# Minibinder design against a phage head-tail adaptor

The target was a phage head-tail adaptor from Eubacteriales.

Target sequence: MISPFGQMYLRPGNLWTDFEVRRSVSRNENGFAVTEYVACGVLSGILAEASATDADRTRHRWNQEQHSLTHTLVIRGRADVQKGDQLIAQERGFLVLLCDDIGNLGASGLIYLEERNDIR

Starting binder sequence: HSEVEEFLRFIREKIEKIEERGSDLAEQVAVYLQVIIAVLEREGASKEEKYEAVMFIFEVAKELLDNNPNDPDAEFLREIVDEVERKFIEINQ

Co-folded model of the target and the binder:
């Protein structure tokens, strides 16, 4: 079991998933704002399909007309990840819908995701 | 019914009890228990991979509770998490 991550790698069963974090940035190109996504970090966690209850619980915290909750990600501690970031795991791309943080007292990382074909 | 199916029913009952509290902390603990259910229902993952993932989720849930010691629900939630963890360990011995 070799990790090429520098170094994302496949594990049997795909419970532990390694992600590249990409974040949108804007730059001026010939007088026009151009938005692109750039790698800004990495993280690992347990990726799981979201339940209907998870979708109900979070429905007021993200735009359900444009997005659907498909997965939850459990990470250790806090990560430098925010709403709107993209998480890339090999051939799978995910949009971060929201990050659940209860207070500033060391809430654990729950990240709510939408898997999307157009991200990668 | 297998021991895993009985355990999943047990967790679901605990999630309902947790959700009756209505607090933000209780809701987050309920999400962790839902992720445990999803892990255990996953096809293709080995028993060892599932065990490691579930134990990690218990660690994270307990860290959440340890970092919220003054929350009125923290003791109640910790007792439930500890009970679910003990039962999970028993069925994997």

All structures and all shifts in binding described here were computed predictions, and none was checked by measurement.

## Helix 2, helix 3 and the loop between them

In round 1, adding V31K and K50F to the binder was predicted to make little difference to binding. On helix 2, Val31 had rested against the target's Arg57 and Leu110. Lys31 kept the Leu110 contact, gave up Arg57, and formed a salt bridge to target Asp100 and a hydrogen bond to target Tyr112. On helix 3, Phe50 settled against target Leu15, which Lys50 had only grazed. The new contacts brought no net gain, so the starting design remained the baseline.

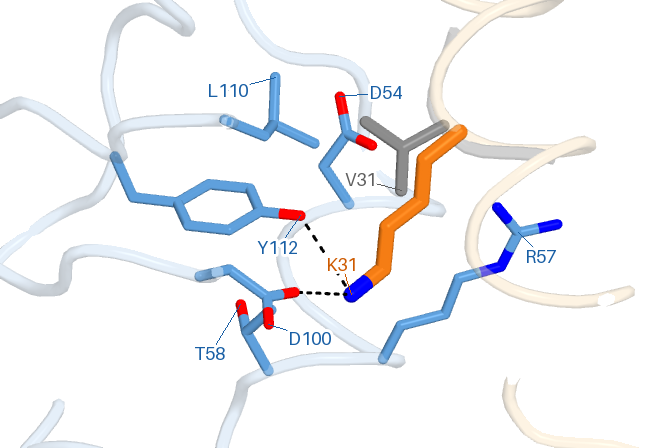
V31K near target Arg57, Asp100, Leu110 and Tyr112, with the old side chain in gray, the new one in orange and target residues in blue. These views use one predicted model apiece and draw its polar contacts as dashes; only those that persist from model to model count as bonds in the text.

In round 2, with G44P and A53L present, predicted binding appeared greatly diminished. The binder's loop residue Gly44 had lain at the edge of target Gly13, and Ala53 on helix 3 had sat against target Ile46. The variant could not be placed reliably on the target, so no new contacts explained the loss. Proline may have strained the loop, or leucine may have been too bulky. Neither change was kept.

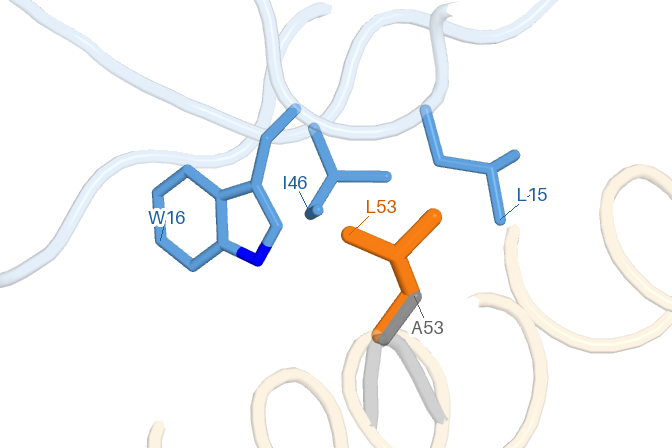
A53L, with the variant overlaid on the earlier design's pose, beside target Leu15, Trp16 and Ile46.

## Helix 3 and the target surface around Val74

In round 3, V60L probably left the binder holding the target less tightly, as modelled. Binder Val60 had touched target Val74 and Ser108, whereas Leu60 kept only Ser108, and binder Tyr32 also lost Val74. Leucine branches farther from the backbone than valine, and that shape may have fitted this shared patch poorly. Val60 stayed.

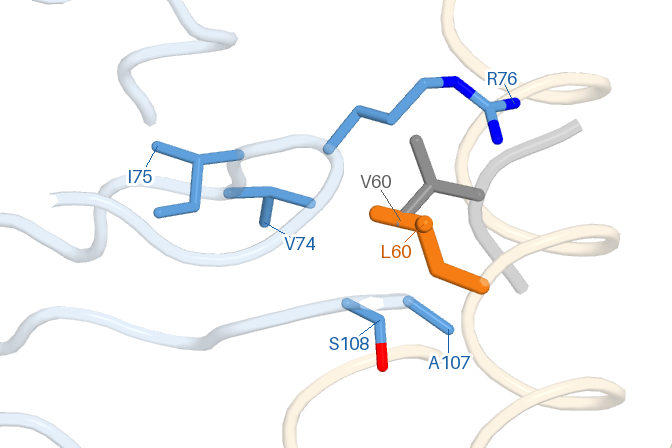
V60L beside target Val74, Arg76 and Ser108.

The F56L and E63T variant of round 4 was expected to bind far less tightly than the baseline. The ring of binder Phe56 had spanned target Trp16, Ile46, Val74, Ile75 and Arg76, while leucine reached only Trp16 and Arg76. Binder position 63 went from brushing target Arg76 and Ser108 to brushing Ala107. Losing the broad aromatic surface was a plausible cause, although the changes were not tested apart. Both were dropped.

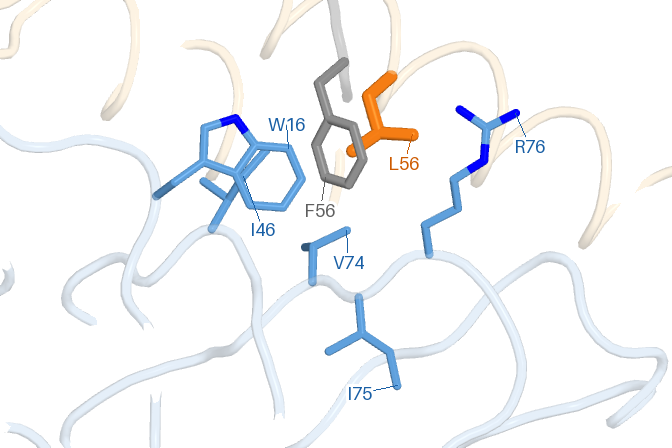
F56L among target Trp16, Ile46, Val74, Ile75 and Arg76.

## The rim of the interface

Round 5 brought A38Q and N67R, and the predicted call was better. On helix 2, Ala38 had hardly reached target Ala48 and Glu49. The longer Gln38 lay against both and hydrogen-bonded to the Glu49 backbone. On helix 3, Asn67 had skimmed target Leu105 and Gly106, while Arg67 made a salt bridge with target Asp101. Binder Val31, Val35 and Ile57 also gained contacts with target Thr72, Ala48 and Ile46, respectively. Longer polar side chains seemed to close gaps at the rim, though neither could be credited alone. Both entered the baseline.

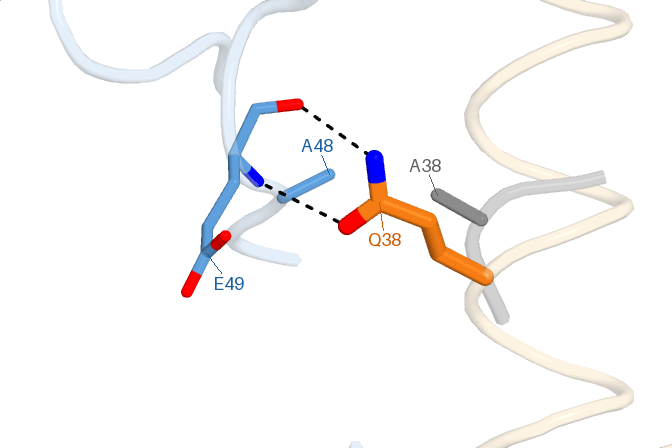
A38Q next to target Ala48 and Glu49.

In round 6, adding Q28E and E49F was predicted to make binding much weaker. Gln28 on helix 2 had leaned on target Asp100, and Glu28 put a negative charge beside that carboxylate. On helix 3, the binder's own Glu49 had touched target Pro12, whereas Phe49 met Gly13, Leu15 and Trp16. The binder shifted, gaining a salt bridge from its Glu59 to target Arg76 but losing contacts at its Val31, Tyr32 and Val35. Charge repulsion and the new ring may both have contributed, and the pair was discarded.

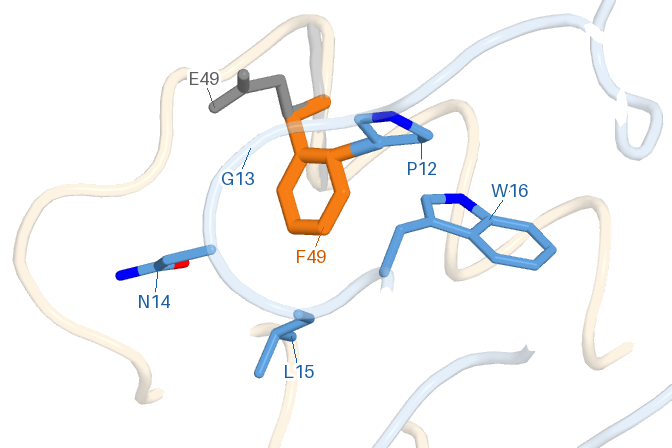
E49F, with the old binder overlaid on the new pose, near target Pro12, Gly13, Leu15 and Trp16.

In round 7, in the presence of E49V, computed binding appeared diminished. The binder side chain moved from target Pro12 to Leu15, and binder Arg67 picked up target Leu105. These contacts did not clearly explain the loss, but neither hydrophobic replacement at this position had been part of an improvement. The binder kept Glu49.

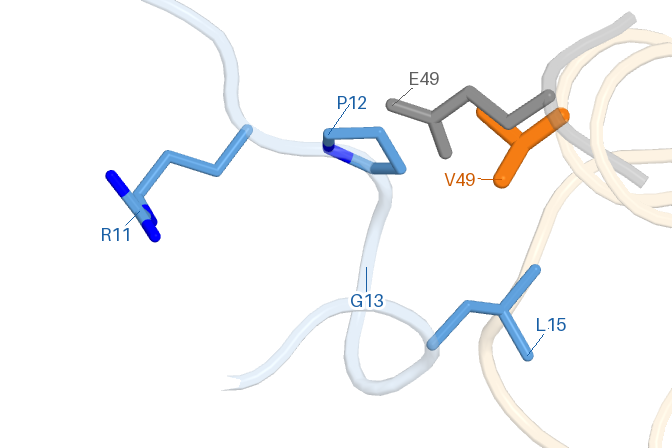
E49V near target Arg11, Pro12, Gly13 and Leu15.

In round 8, L64S probably left the binder gripping the target more tightly, according to the prediction. Leu64 on helix 3 had pressed against target Asp101, while Ser64 made no lasting target contact. On helix 2, Leu25 now met target Ile102, and Gln28 hydrogen-bonded to both the side chain and the backbone of target Asp100. Removing a greasy group from beside a carboxylate may have let this target loop settle against helix 2. Ser64 joined the baseline.

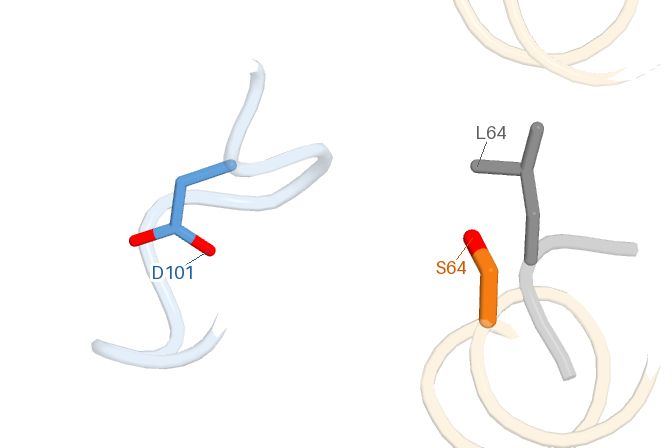
L64S beside target Asp101.

## Contacts with target Arg57, Val74 and Leu15

The E27D and V60Q variant of round 9 was expected to bind about as well as the baseline. On helix 2, the shorter Asp27 touched target Arg57 just as Glu27 had. Binder Val60 had contacted target Val74 and Gly109, while Gln60 contacted Val74 and Ile75 and hydrogen-bonded to the Gly77 backbone. Binder Asp24 and Ala30 gained contacts with target His60 and Arg57, respectively, without a net benefit. The baseline stood.

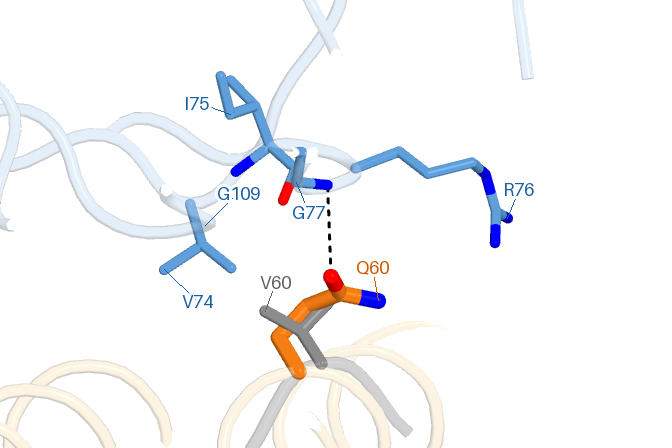
V60Q among target Val74, Ile75, Gly77 and Gly109.

Round 10 brought R42I and A45P, and the predicted call was far worse. In the binder's loop, Arg42 had lain along target Leu15 and hydrogen-bonded to the backbone of target Leu47. Ile42 lost that bond and scarcely reached Leu15, while Pro45 kept the Leu15 contact that Ala45 had made. The missing arginine was the likelier cause, though proline may also have distorted the loop. Neither was retained.

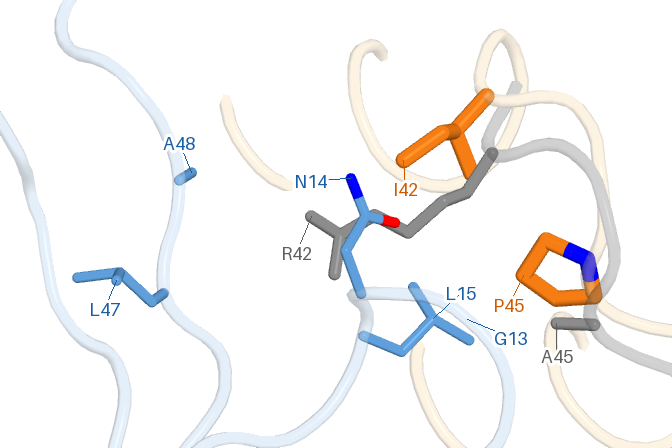
R42I and A45P near target Leu15, Leu47 and Ala48.

In round 11, adding A53Y was predicted to make binding much weaker. Binder Ala53 had been in only light contact with target Leu15 and Ile46. Tyr53 pressed on both and on Trp16, but binder Arg42 lost its backbone hydrogen bond and binder Ala45 lost Leu15. The ring seemed to pry the binder's loop away, consistent with the poor result of the earlier Leu53 variant. Ala53 stayed.

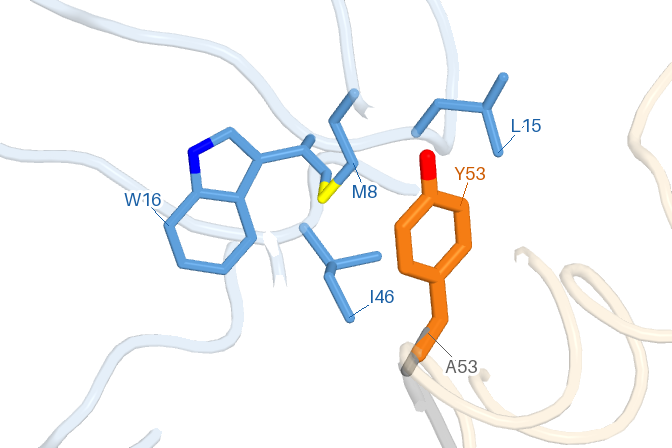
A53Y among target Met8, Leu15, Trp16 and Ile46.

## Helix 3 opposite target Arg76 and Gly77

In round 12, with E59K present, modelled binding appeared diminished. Binder Glu59 had formed a salt bridge with target Arg76. Lys59 found no stable partner, and binder Arg67 slipped off target Ala107. Reversing the charge presumably removed a useful attraction, and the change was dropped.

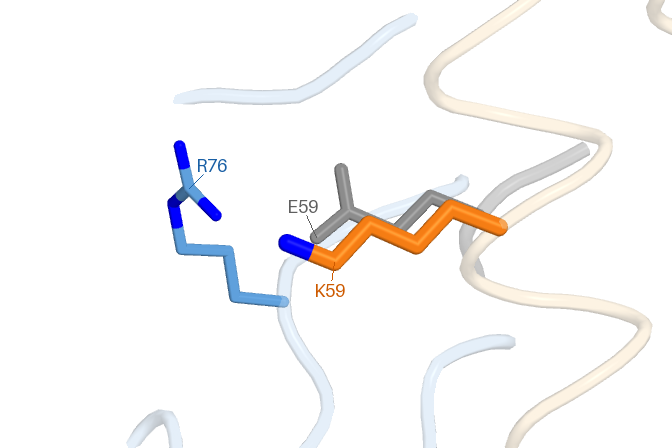
E59K beside target Arg76.

In round 13, V60Q alone probably left the binder attached about as tightly, as computed. Binder Gln60 kept valine's contact with target Val74 and exchanged Gly109 for a hydrogen bond to the Gly77 backbone. Unlike leucine, glutamine preserved the Val74 contact, which may explain why it was tolerated. The baseline kept Val60.

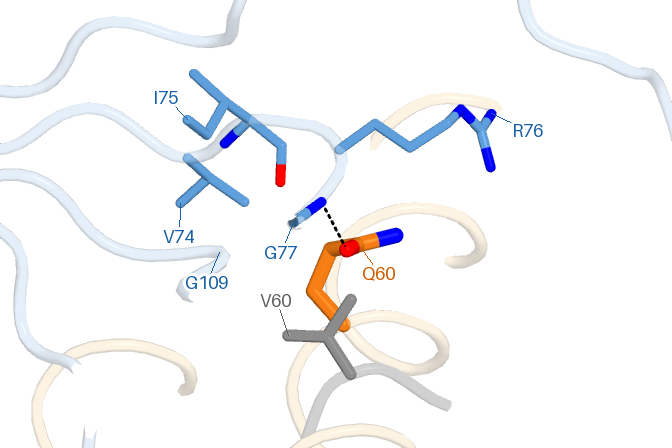
V60Q near target Val74, Arg76, Gly77 and Gly109.

## The face of helix 2 and its neighbours

The Q34N variant of round 14 was expected to bind about as well as the baseline. Binder Gln34 had only skirted target Asp54 and Arg57, and Asn34 was similarly loose near Glu49, Ser51 and Asp54. Binder Arg67 lost target Ala107 at no evident cost. Position 34 seemed to contribute little with either amide, and Gln34 remained.

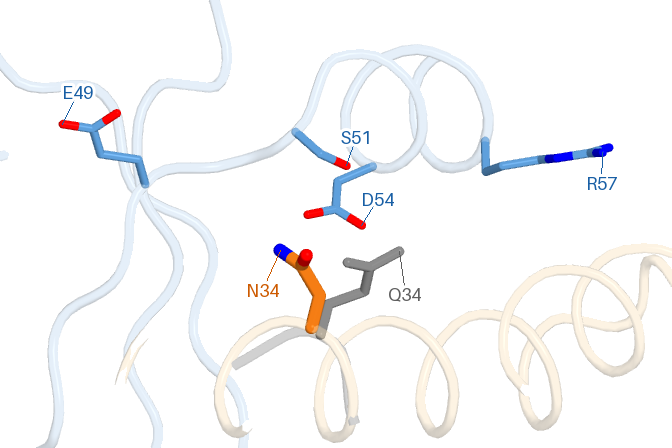
Q34N near target Glu49, Ser51, Asp54 and Arg57.

Round 15 brought Q28Y and I57L, and the predicted call was worse. Binder Tyr28 hydrogen-bonded to target Arg61 and lay against Asp100 and Ile102, but gave up glutamine's hydrogen bonds to Asp100. On helix 3, Leu57 kept isoleucine's contact with target Ile46 and added Val74. Meanwhile, binder Leu25 lost target Ile102, and binder Tyr32 and Val60 lost target Gly109. The bulky ring may have spoiled the fit around Asp100, though Leu57 could have shared the blame. Both were set aside.

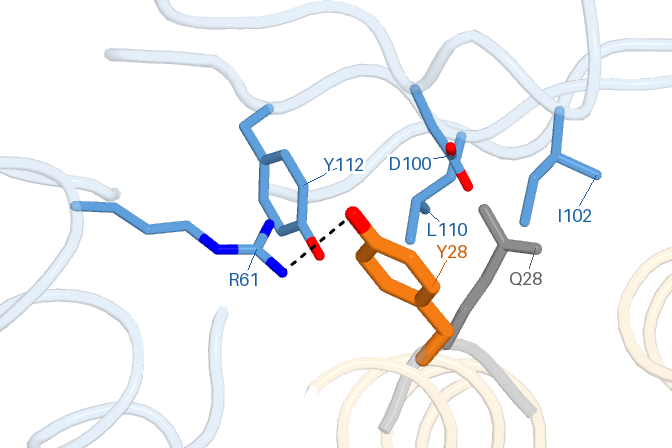
Q28Y among target Arg61, Asp100 and Ile102.

In round 16, adding E19L and Y32R was predicted to make binding weaker. On helix 1, Leu19 still touched target Arg57 but could not replace glutamate's salt bridge. Binder Tyr32 had covered target Val74, Gly109 and Leu110, whereas Arg32 kept only Leu110 and hydrogen-bonded to the Ser108 backbone. Binder Gln28 also lost its backbone bond to target Asp100, and binder Val60 lost target Val74. Either the missing charge pair or the missing ring could have been responsible, and neither change was kept.

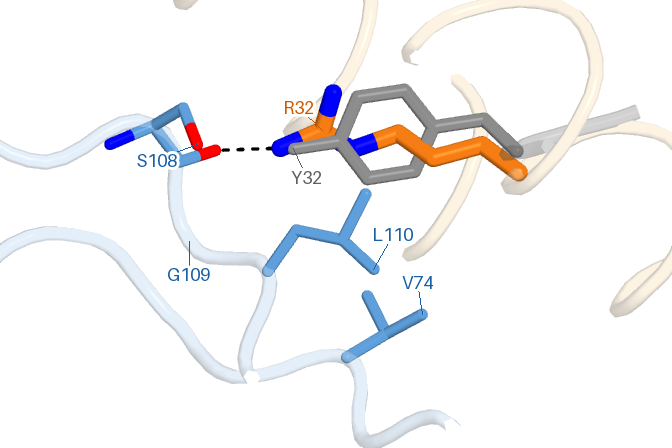
Y32R beside target Val74, Ser108, Gly109 and Leu110.

## The whole interface

The best design carried A38Q, L64S and N67R, and was predicted to bind far better than the start, with a confidently modelled interface.

Final binder sequence: HSEVEEFLRFIREKIEKIEERGSDLAEQVAVYLQVIIQVLEREGASKEEKYEAVMFIFEVAKESLDRNPNDPDAEFLREIVDEVERKFIEINQ

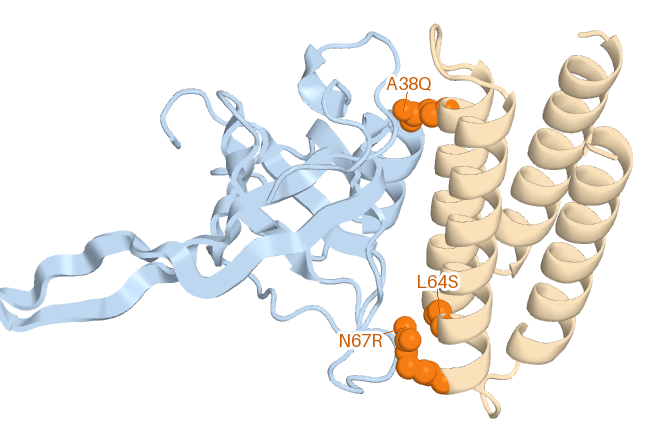
The final complex, with the target in pale blue, the binder in pale orange and side chains that differ from the start as orange spheres.

The predictions favored a hydrophobic centre, with aromatic Tyr32 and Phe56 and aliphatic Val31, Val35, Ile57 and Val60 on the binder covering the target's Trp16, Ile46, Val74 and Leu110. Binder position 60 accepted glutamine, but did worse with leucine.

Around that centre, they favored matched polar partners: binder Gln28 at target Asp100, binder Arg42 at the target's Leu47 backbone, and binder Glu19 and Glu59 opposite target Arg57 and Arg76. A small serine suited binder position 64. The long, polar Gln38 and Arg67 helped as a pair, although in the final model Arg67 lay against target Leu105 and Ala107 instead of pairing with Asp101.

Judging partly from paired changes, the predictions disfavored bulk at binder position 53, an acid or a ring at 28, a positive charge at 59, hydrophobic residues at 49 and prolines in the loop between helices 2 and 3. Extra contacts often brought no predicted gain, especially when they displaced existing ones.